Engineer: The binder covers a largely helical surface, with leucines and phenylalanines bordered by arginines, plus the target's N-terminal tail. The target is a DNA-binding MarR family transcriptional regulator from Verrucomicrobiota.

Target sequence: MPTPRKITQKQYETLAAFRFALRQFLRFSEQAAHGAGVTPQQHQALLAIKGFPGRAKVTVGELAERLQIAHHSTVGLVDRLTSEKLVIREACKEDRRQVHVSLTKRGERLLEGLSSSHQEELRRIGPELRDLLEEMAGPKKEK

Starting two-helix minibinder, 65 residues: SMKEALGEILYALEKKMDRMVENWKELLPNLDSSEGVPFMLTDAFRDMLETMDIYDRTKAMYDAQ

Modelled complex:
């Protein structure tokens, strides 16, 4: 029967600091999204569209799969992003039942600002996160 | 038994967390560079916190056995 790992007091302190750092970053990320006028899920949708491998536009179905949410939820998300002029929809010329979604220039600029502020925050906390991860892994990396 | 089952769950969670830590160690050297924010980053942070929360609750049940 496997037994749980023994945890030293120092290891409890490291785990607590790590959880605190992660929660602080997530709070920052939520506040940044709302400050830009989008929800965290809308922010993720913009990232998914921008970073979709090899493409500048995606179908609603592809976006739903990338986001791991239901198709109807993705339609609502795209509706909100469209009403805010952050994305545009285009019917496929070969198959008018298929709709493509891409970022507008406004959507790209909004996403660029969010990515810049997130990168700055990660630059601030990254060294501490790295140190905490090294402590959590410990020296026992023999295999 | 219940304790054996909980112990197996804790073992699996410990292995999952070990894999997540290793993946993050490869990611983190680039966190303070000029590269953009990865799409999955906040999801990865959230998943780690949820996994640690599940571990803590499972450990409490194990210890109560």
């Amino acid at each position: 029967m496997p037994t749980p790992r023994k945890i030293t007091q120092k290891q409890y302190e490291t785990l607590a600091a790590f959880r605190f750092a992660l929660r602080q970053f997530l709070r920052f990320s939520e506040q940044a999204a709302h400050g830009a006028g989008v929800t965290p899920q809308q922010h993720q949708a913009l990232l998914a569209i921008k970073g979709f491998p090899g493409r500048a536009k995606v179908t609603v179905g592809e976006l739903a799969e990338r986001l791991q949410i239901a198709h109807h939820s993705t339609v609502g998300l795209v509706d909100r992003l469209t009403s805010e002029k952050l994305v545009i929809r285009e019917a496929c010329k070969e198959d008018r039942r298929q709709v493509h979604v891409s970022l507008t220039k406004r959507g790209e600029r909004l996403l660029e600002g969010l990515s810049s502020s997130h990168q700055e925050e990660l630059r601030r906390i990254g060294p501490e996160l790295r140190d905490l991860l090294e402590e959590m892994a410990g020296p026992k990396k023999e295999k | 038994s219940m304790k054996e089952a909980l112990g197996e769950i804790l073992y699996a969670l410990e292995k999952k967390m070990d894999r997540m830590v290793e993946n993050w160690k490869e990611l983190l050297p680039n966190l303070d560079s000029s590269e953009g924010v990865p799409f999955m980053l906040t999801d990865a942070f959230r998943d780690m916190l949820e996994t640690m929360d599940i571990y803590d609750r499972t450990k409490a049940m194990y210890d109560a056995q």

Analyst: Every structure and outcome here is predicted by a model, with nothing measured in a lab. Each round mutates the reference, the best binder so far, and is compared with it.

Engineer: Round 1 is G7A in helix 1, where glycine grazes target P2. Keep or toss?

Analyst: Either; predicted binding is unaffected, so the reference stays. Alanine meets target M1, probably too small a gain to matter.

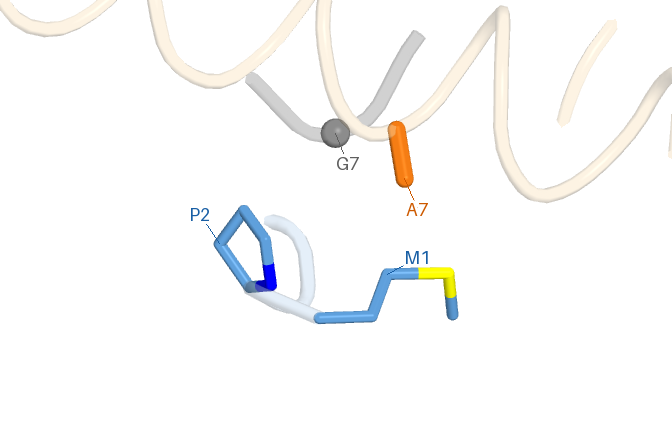
G7A beside target M1 and P2, with the old side chain gray, the new one orange and target residues blue. Each close-up shows one of several predicted models, with close polar atoms joined by dashes; the text follows the consensus of the predictions, so the two can differ.

Engineer: Round 2 combines P29D, P38A and I54E. Binder P29 grazes target R130, and the others lack steady contacts. What is the expected effect?

Analyst: No effect is expected, so none is adopted. Binder A38 settles against target H118 and Q119, but binder L28 loses hydrophobic contacts, perhaps cancelling the gain.

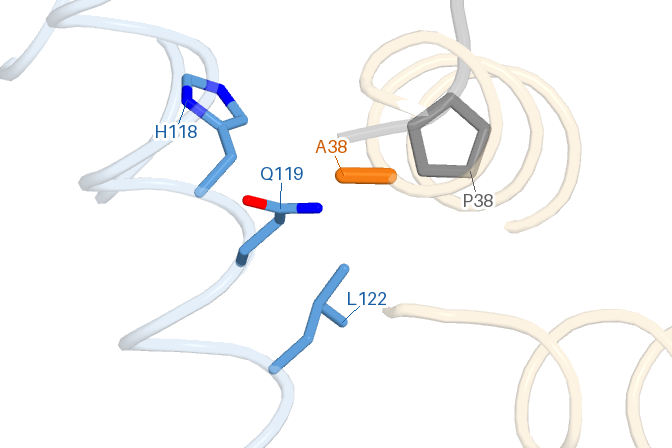
P38A near target H118 and Q119, with the old binder overlaid on the new pose.

Engineer: Round 3 is E22V, E35A and F39R. Binder E22 brushes target A137, E35 makes a backbone hydrogen bond to target Q119, and F39 lies against target L47, A48 and R66. Enhancing, neutral or detrimental?

Analyst: Detrimental, as modelled. Positions 22 and 35 lose contact, and the new arginine sits near target R66, so repulsion may contribute.

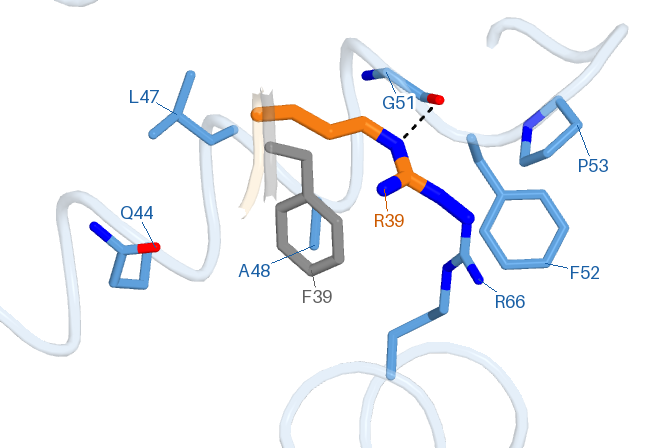
F39R with target L47, A48 and R66.

Engineer: Round 4 is L49E in helix 2, where leucine rests on target R19, L22 and R23. Keep or toss?

Analyst: Toss; predicted binding worsens. Glutamate forms salt bridges with both arginines, but these probably cannot repay the cost of putting a charge against target L22.

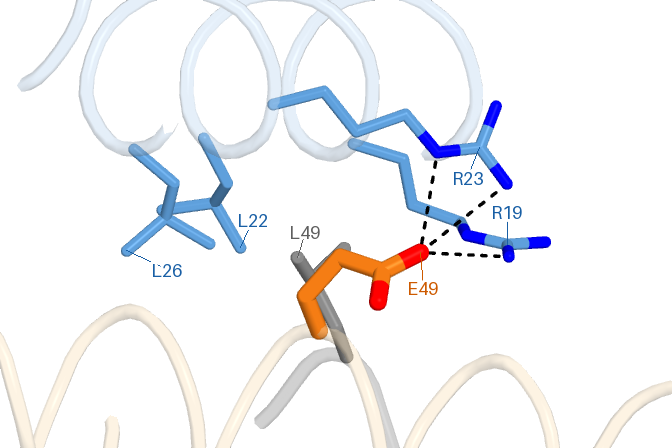
L49E among target R19, L22 and R23.

Engineer: Round 5 is E22A, L31I and F39E. The old residues touch, respectively, target A137 faintly, L122, and the L47 patch. What should I expect?

Analyst: No expected change, and the reference stays. Isoleucine retains target L122 and glutamate hydrogen-bonds to target S115, but binder V37 loses its packing, possibly an even trade.

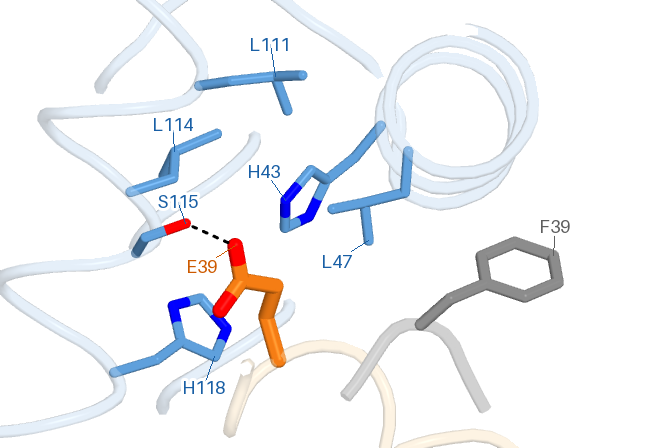
F39E near target H43, L47 and S115, with the old binder overlaid on the new pose.

Engineer: Round 6 is R46Q, D56E and Y62I. Binder R46 contacts target L26, D56 pairs with target R19, and Y62 rests on target P4. How would you classify it?

Analyst: Strongly detrimental in the prediction. Glutamine retains target L26, but the salt bridge from position 56 disappears and packing on target P4 fades. Either loss could matter.

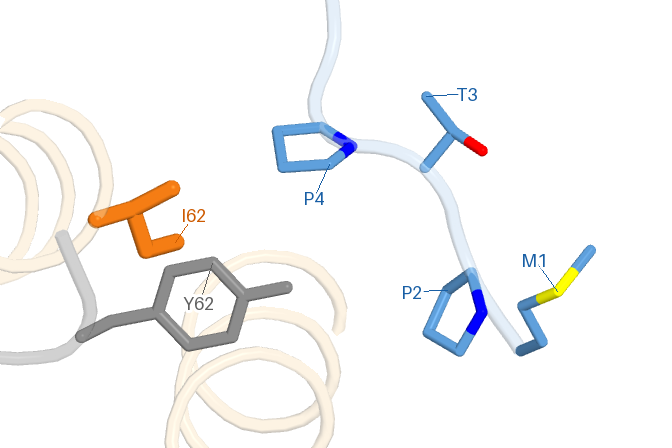
Y62I beside target M1 through P4.

Engineer: Round 7 is E4A, E22G and F45W. The glutamates touch target M1 and, faintly, A137, while the phenylalanine sits against target L22, F25 and L26. Keep or toss?

Analyst: Toss; modelled binding worsens. Tryptophan also reaches target L122 and L129, yet binder L41 loses target F25 and alanine leaves target M1. Crowding is plausible, as is glycine loosening the helix.

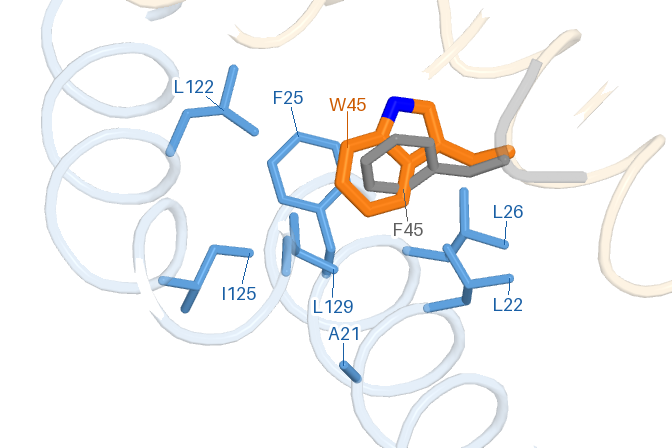
F45W among target L22, F25, L122 and L129.

Engineer: Round 8 is V21I, F39D and M52L. Valine contacts target L133, phenylalanine the target's L47 patch, and methionine target L15, F18 and R19. The expected effect?

Analyst: It is expected to diminish binding. Isoleucine adds contacts and aspartate hydrogen-bonds to target H43 and S115, but leucine retains only target R19. Lost hydrophobic packing may outweigh the gains, though no mutation is isolated.

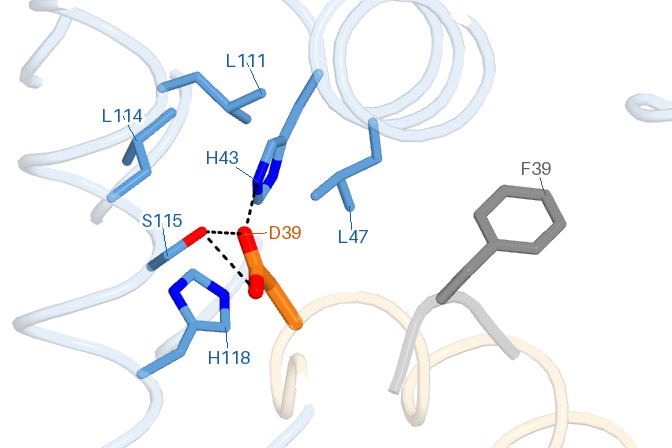
F39D near target H43 and S115, with the old binder overlaid on the new pose.

Engineer: Round 9 is E14W, L31I and D32I. Binder E14 holds target R5 by a salt bridge and a hydrogen bond, L31 touches target L122, and D32 pairs with target R130. Which class?

Analyst: Detrimental to predicted affinity. Binder I32 finds target Q119, R123 and G126, but both replaced acids' salt bridges vanish, as does binder D18's to target R5. Those losses may explain it.

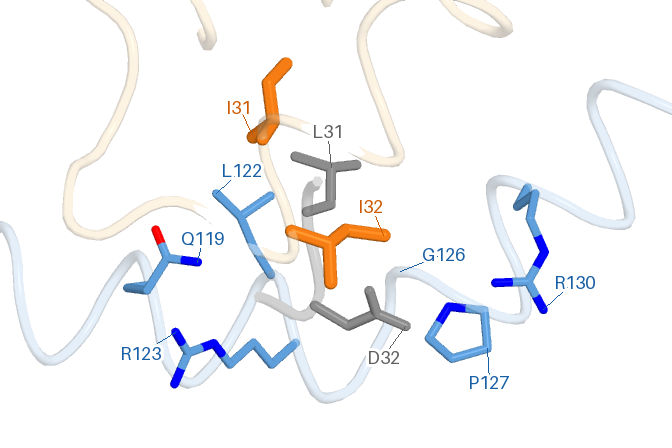
D32I and L31I near target Q119, L122, R123 and R130.

Engineer: Round 10 is P29D, P38A and F39D. Binder P29 skims target R130, P38 has no steady partner, and F39 meets target L47, A48 and R66. Keep or toss?

Analyst: Keep; predicted binding improves, and all three enter the reference. Binder D29 pairs with target R130, A38 contacts target H118 and Q119, and D39 hydrogen-bonds to target S115. The proline replacements were neutral alongside I54E, and F39D lost in other company, so the benefit may depend on the combination.

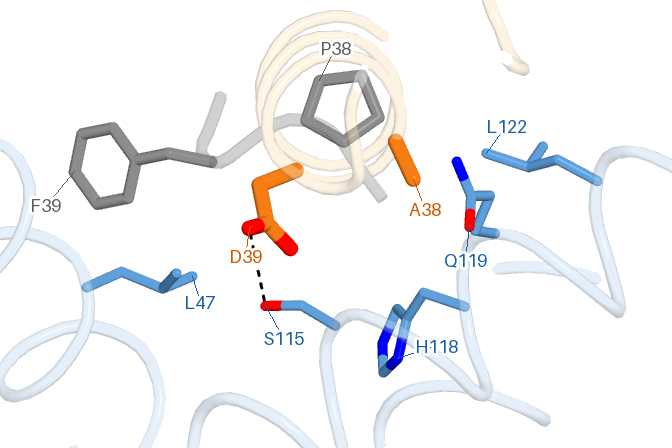
F39D and P38A near target S115, H118 and Q119, with the old binder overlaid on the new pose.

Engineer: Round 11 is W24I in helix 1, where tryptophan spans target F18, L22 and L133. What effect is expected?

Analyst: It is expected to enhance binding greatly, and it joins the reference. Isoleucine retains only target L133, so contacts alone don't explain the gain. Perhaps the smaller side chain lets the helices seat better.

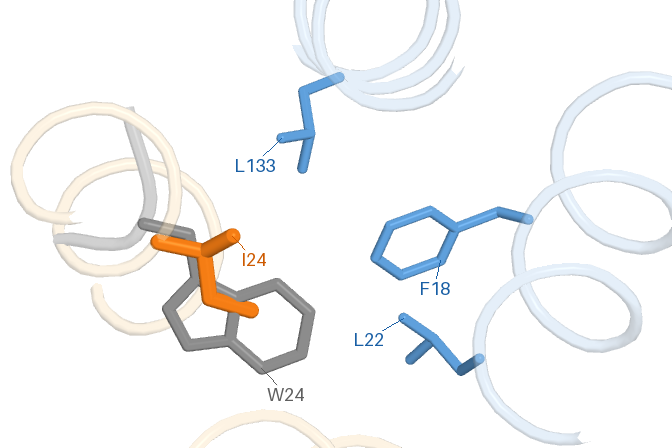
W24I with target F18, L22 and L133.

Engineer: Round 12 is F45Y. That phenylalanine now nestles among target L22, F25, L122 and L129. Enhancing, neutral or detrimental?

Analyst: Detrimental, by prediction. Tyrosine has the same neighbours, suggesting its hydroxyl is costly to bury in this oily pocket.

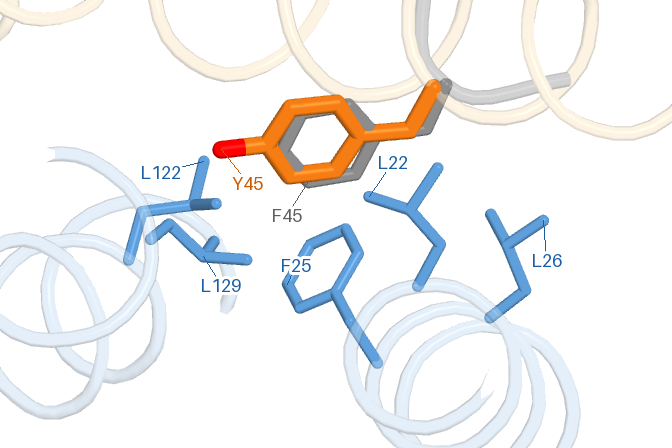
F45Y among target L22, F25, L122 and L129.

Engineer: Round 13 is L31I alone. Leucine contacts target Q119, L122 and R123, with a backbone hydrogen bond to the first. Keep or toss?

Analyst: Either; computed binding is unaffected, so leucine stays. Isoleucine preserves those interactions, probably because its size and chemistry are similar.

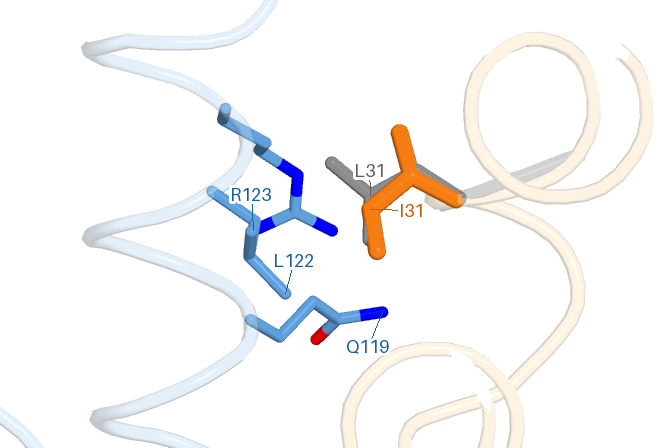
L31I beside target Q119, L122 and R123.

Engineer: Round 14 is E35Y, early in helix 2, where glutamate lies against target S115 and S116. The expected effect?

Analyst: None is expected, and glutamate stays. Tyrosine adds target E112 and Q119, but polar contacts lost elsewhere may offset that.

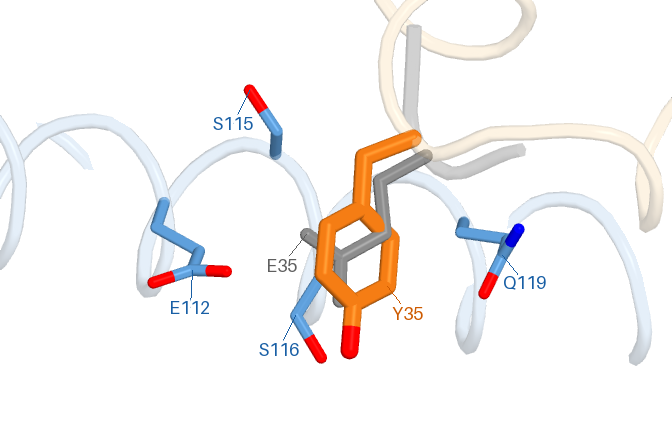
E35Y along target E112, S115, S116 and Q119.

Engineer: Round 15 is F45L, replacing the ring that contacts target L22, F25, L122 and L129. Your classification?

Analyst: Neutral for predicted affinity, so phenylalanine remains. Leucine holds only target L22 and F25, which suggests a smaller nonpolar side chain suffices.

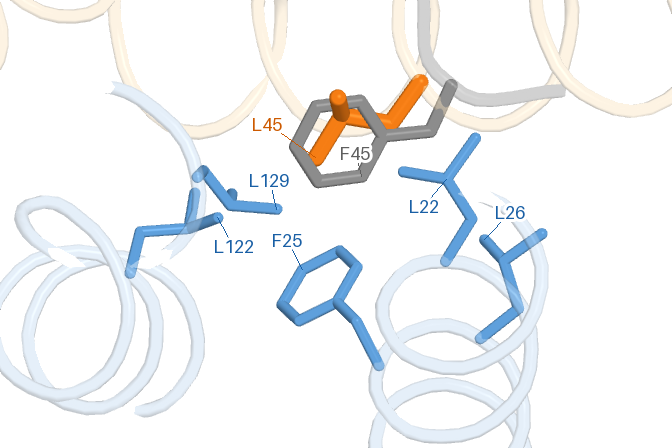
F45L among target L22, F25, L122 and L129.

Engineer: Round 16 is D32Y. The aspartate now forms a salt bridge with target R123. Keep or toss?

Analyst: Either; modelled binding is about the same, and aspartate stays. Tyrosine leans on target Q119 and R123, perhaps replacing charge attraction with packing.

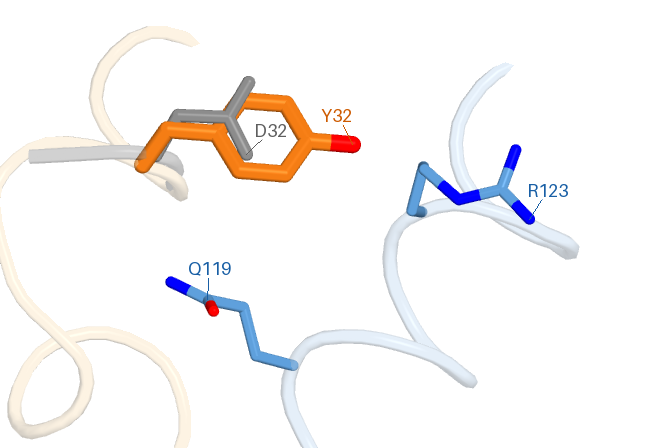
D32Y beside target Q119 and R123.

Engineer: Round 17 is E4L, where glutamate touches target M1. What is expected?

Analyst: No effect is expected, so it isn't adopted. Leucine has no steady partner, suggesting this peripheral contact matters little.

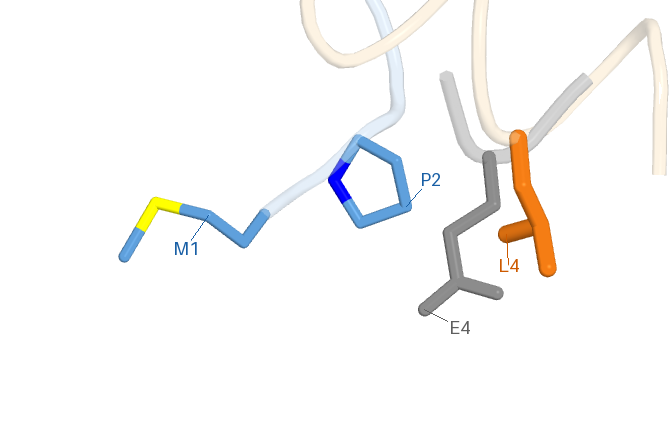
E4L near target M1 and P2.

Engineer: Which design is best overall?

Analyst: The one carrying W24I, P29D, P38A and F39D, predicted to bind far better than the start: SMKEALGEILYALEKKMDRMVENIKELLDNLDSSEGVADMLTDAFRDMLETMDIYDRTKAMYDAQ

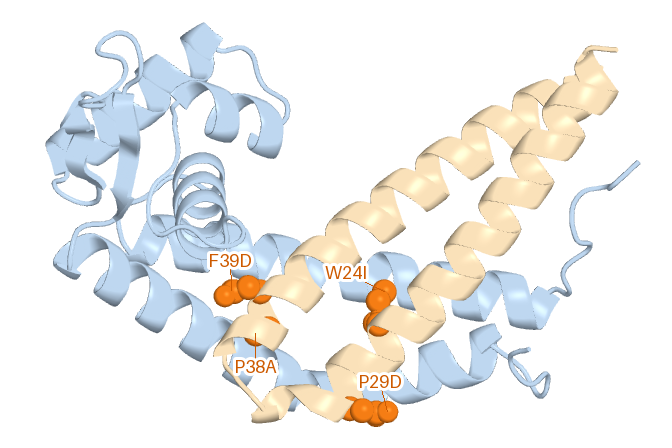
The final complex, with the target pale blue, the binder pale orange and the W24I, P29D, P38A and F39D side chains as orange spheres.

Engineer: So what does this target want from a binder?

Analyst: The predictions favor a nonpolar core, with binder F45, M48, L49 and M52 covering the patch around target F18, L22 and F25. Position 45 accepts phenylalanine or leucine, and position 24, against target L133, strongly prefers isoleucine to tryptophan.

Around that core they favor acids facing arginines: binder E14 and D18 at target R5, and binder D53 and D56 at target R19, though the evidence comes from combined mutations. Binder D29, A38 and D39 are favored as a set, facing target R130, H118 and S115. Binder positions 4, 7, 31, 32 and 35 tolerate the single mutations tried.

They argue against a hydroxyl at 45 or an acid at 49 and, less certainly, against tryptophan at 45, leucine at 52 or a positive charge at 39 near target R66.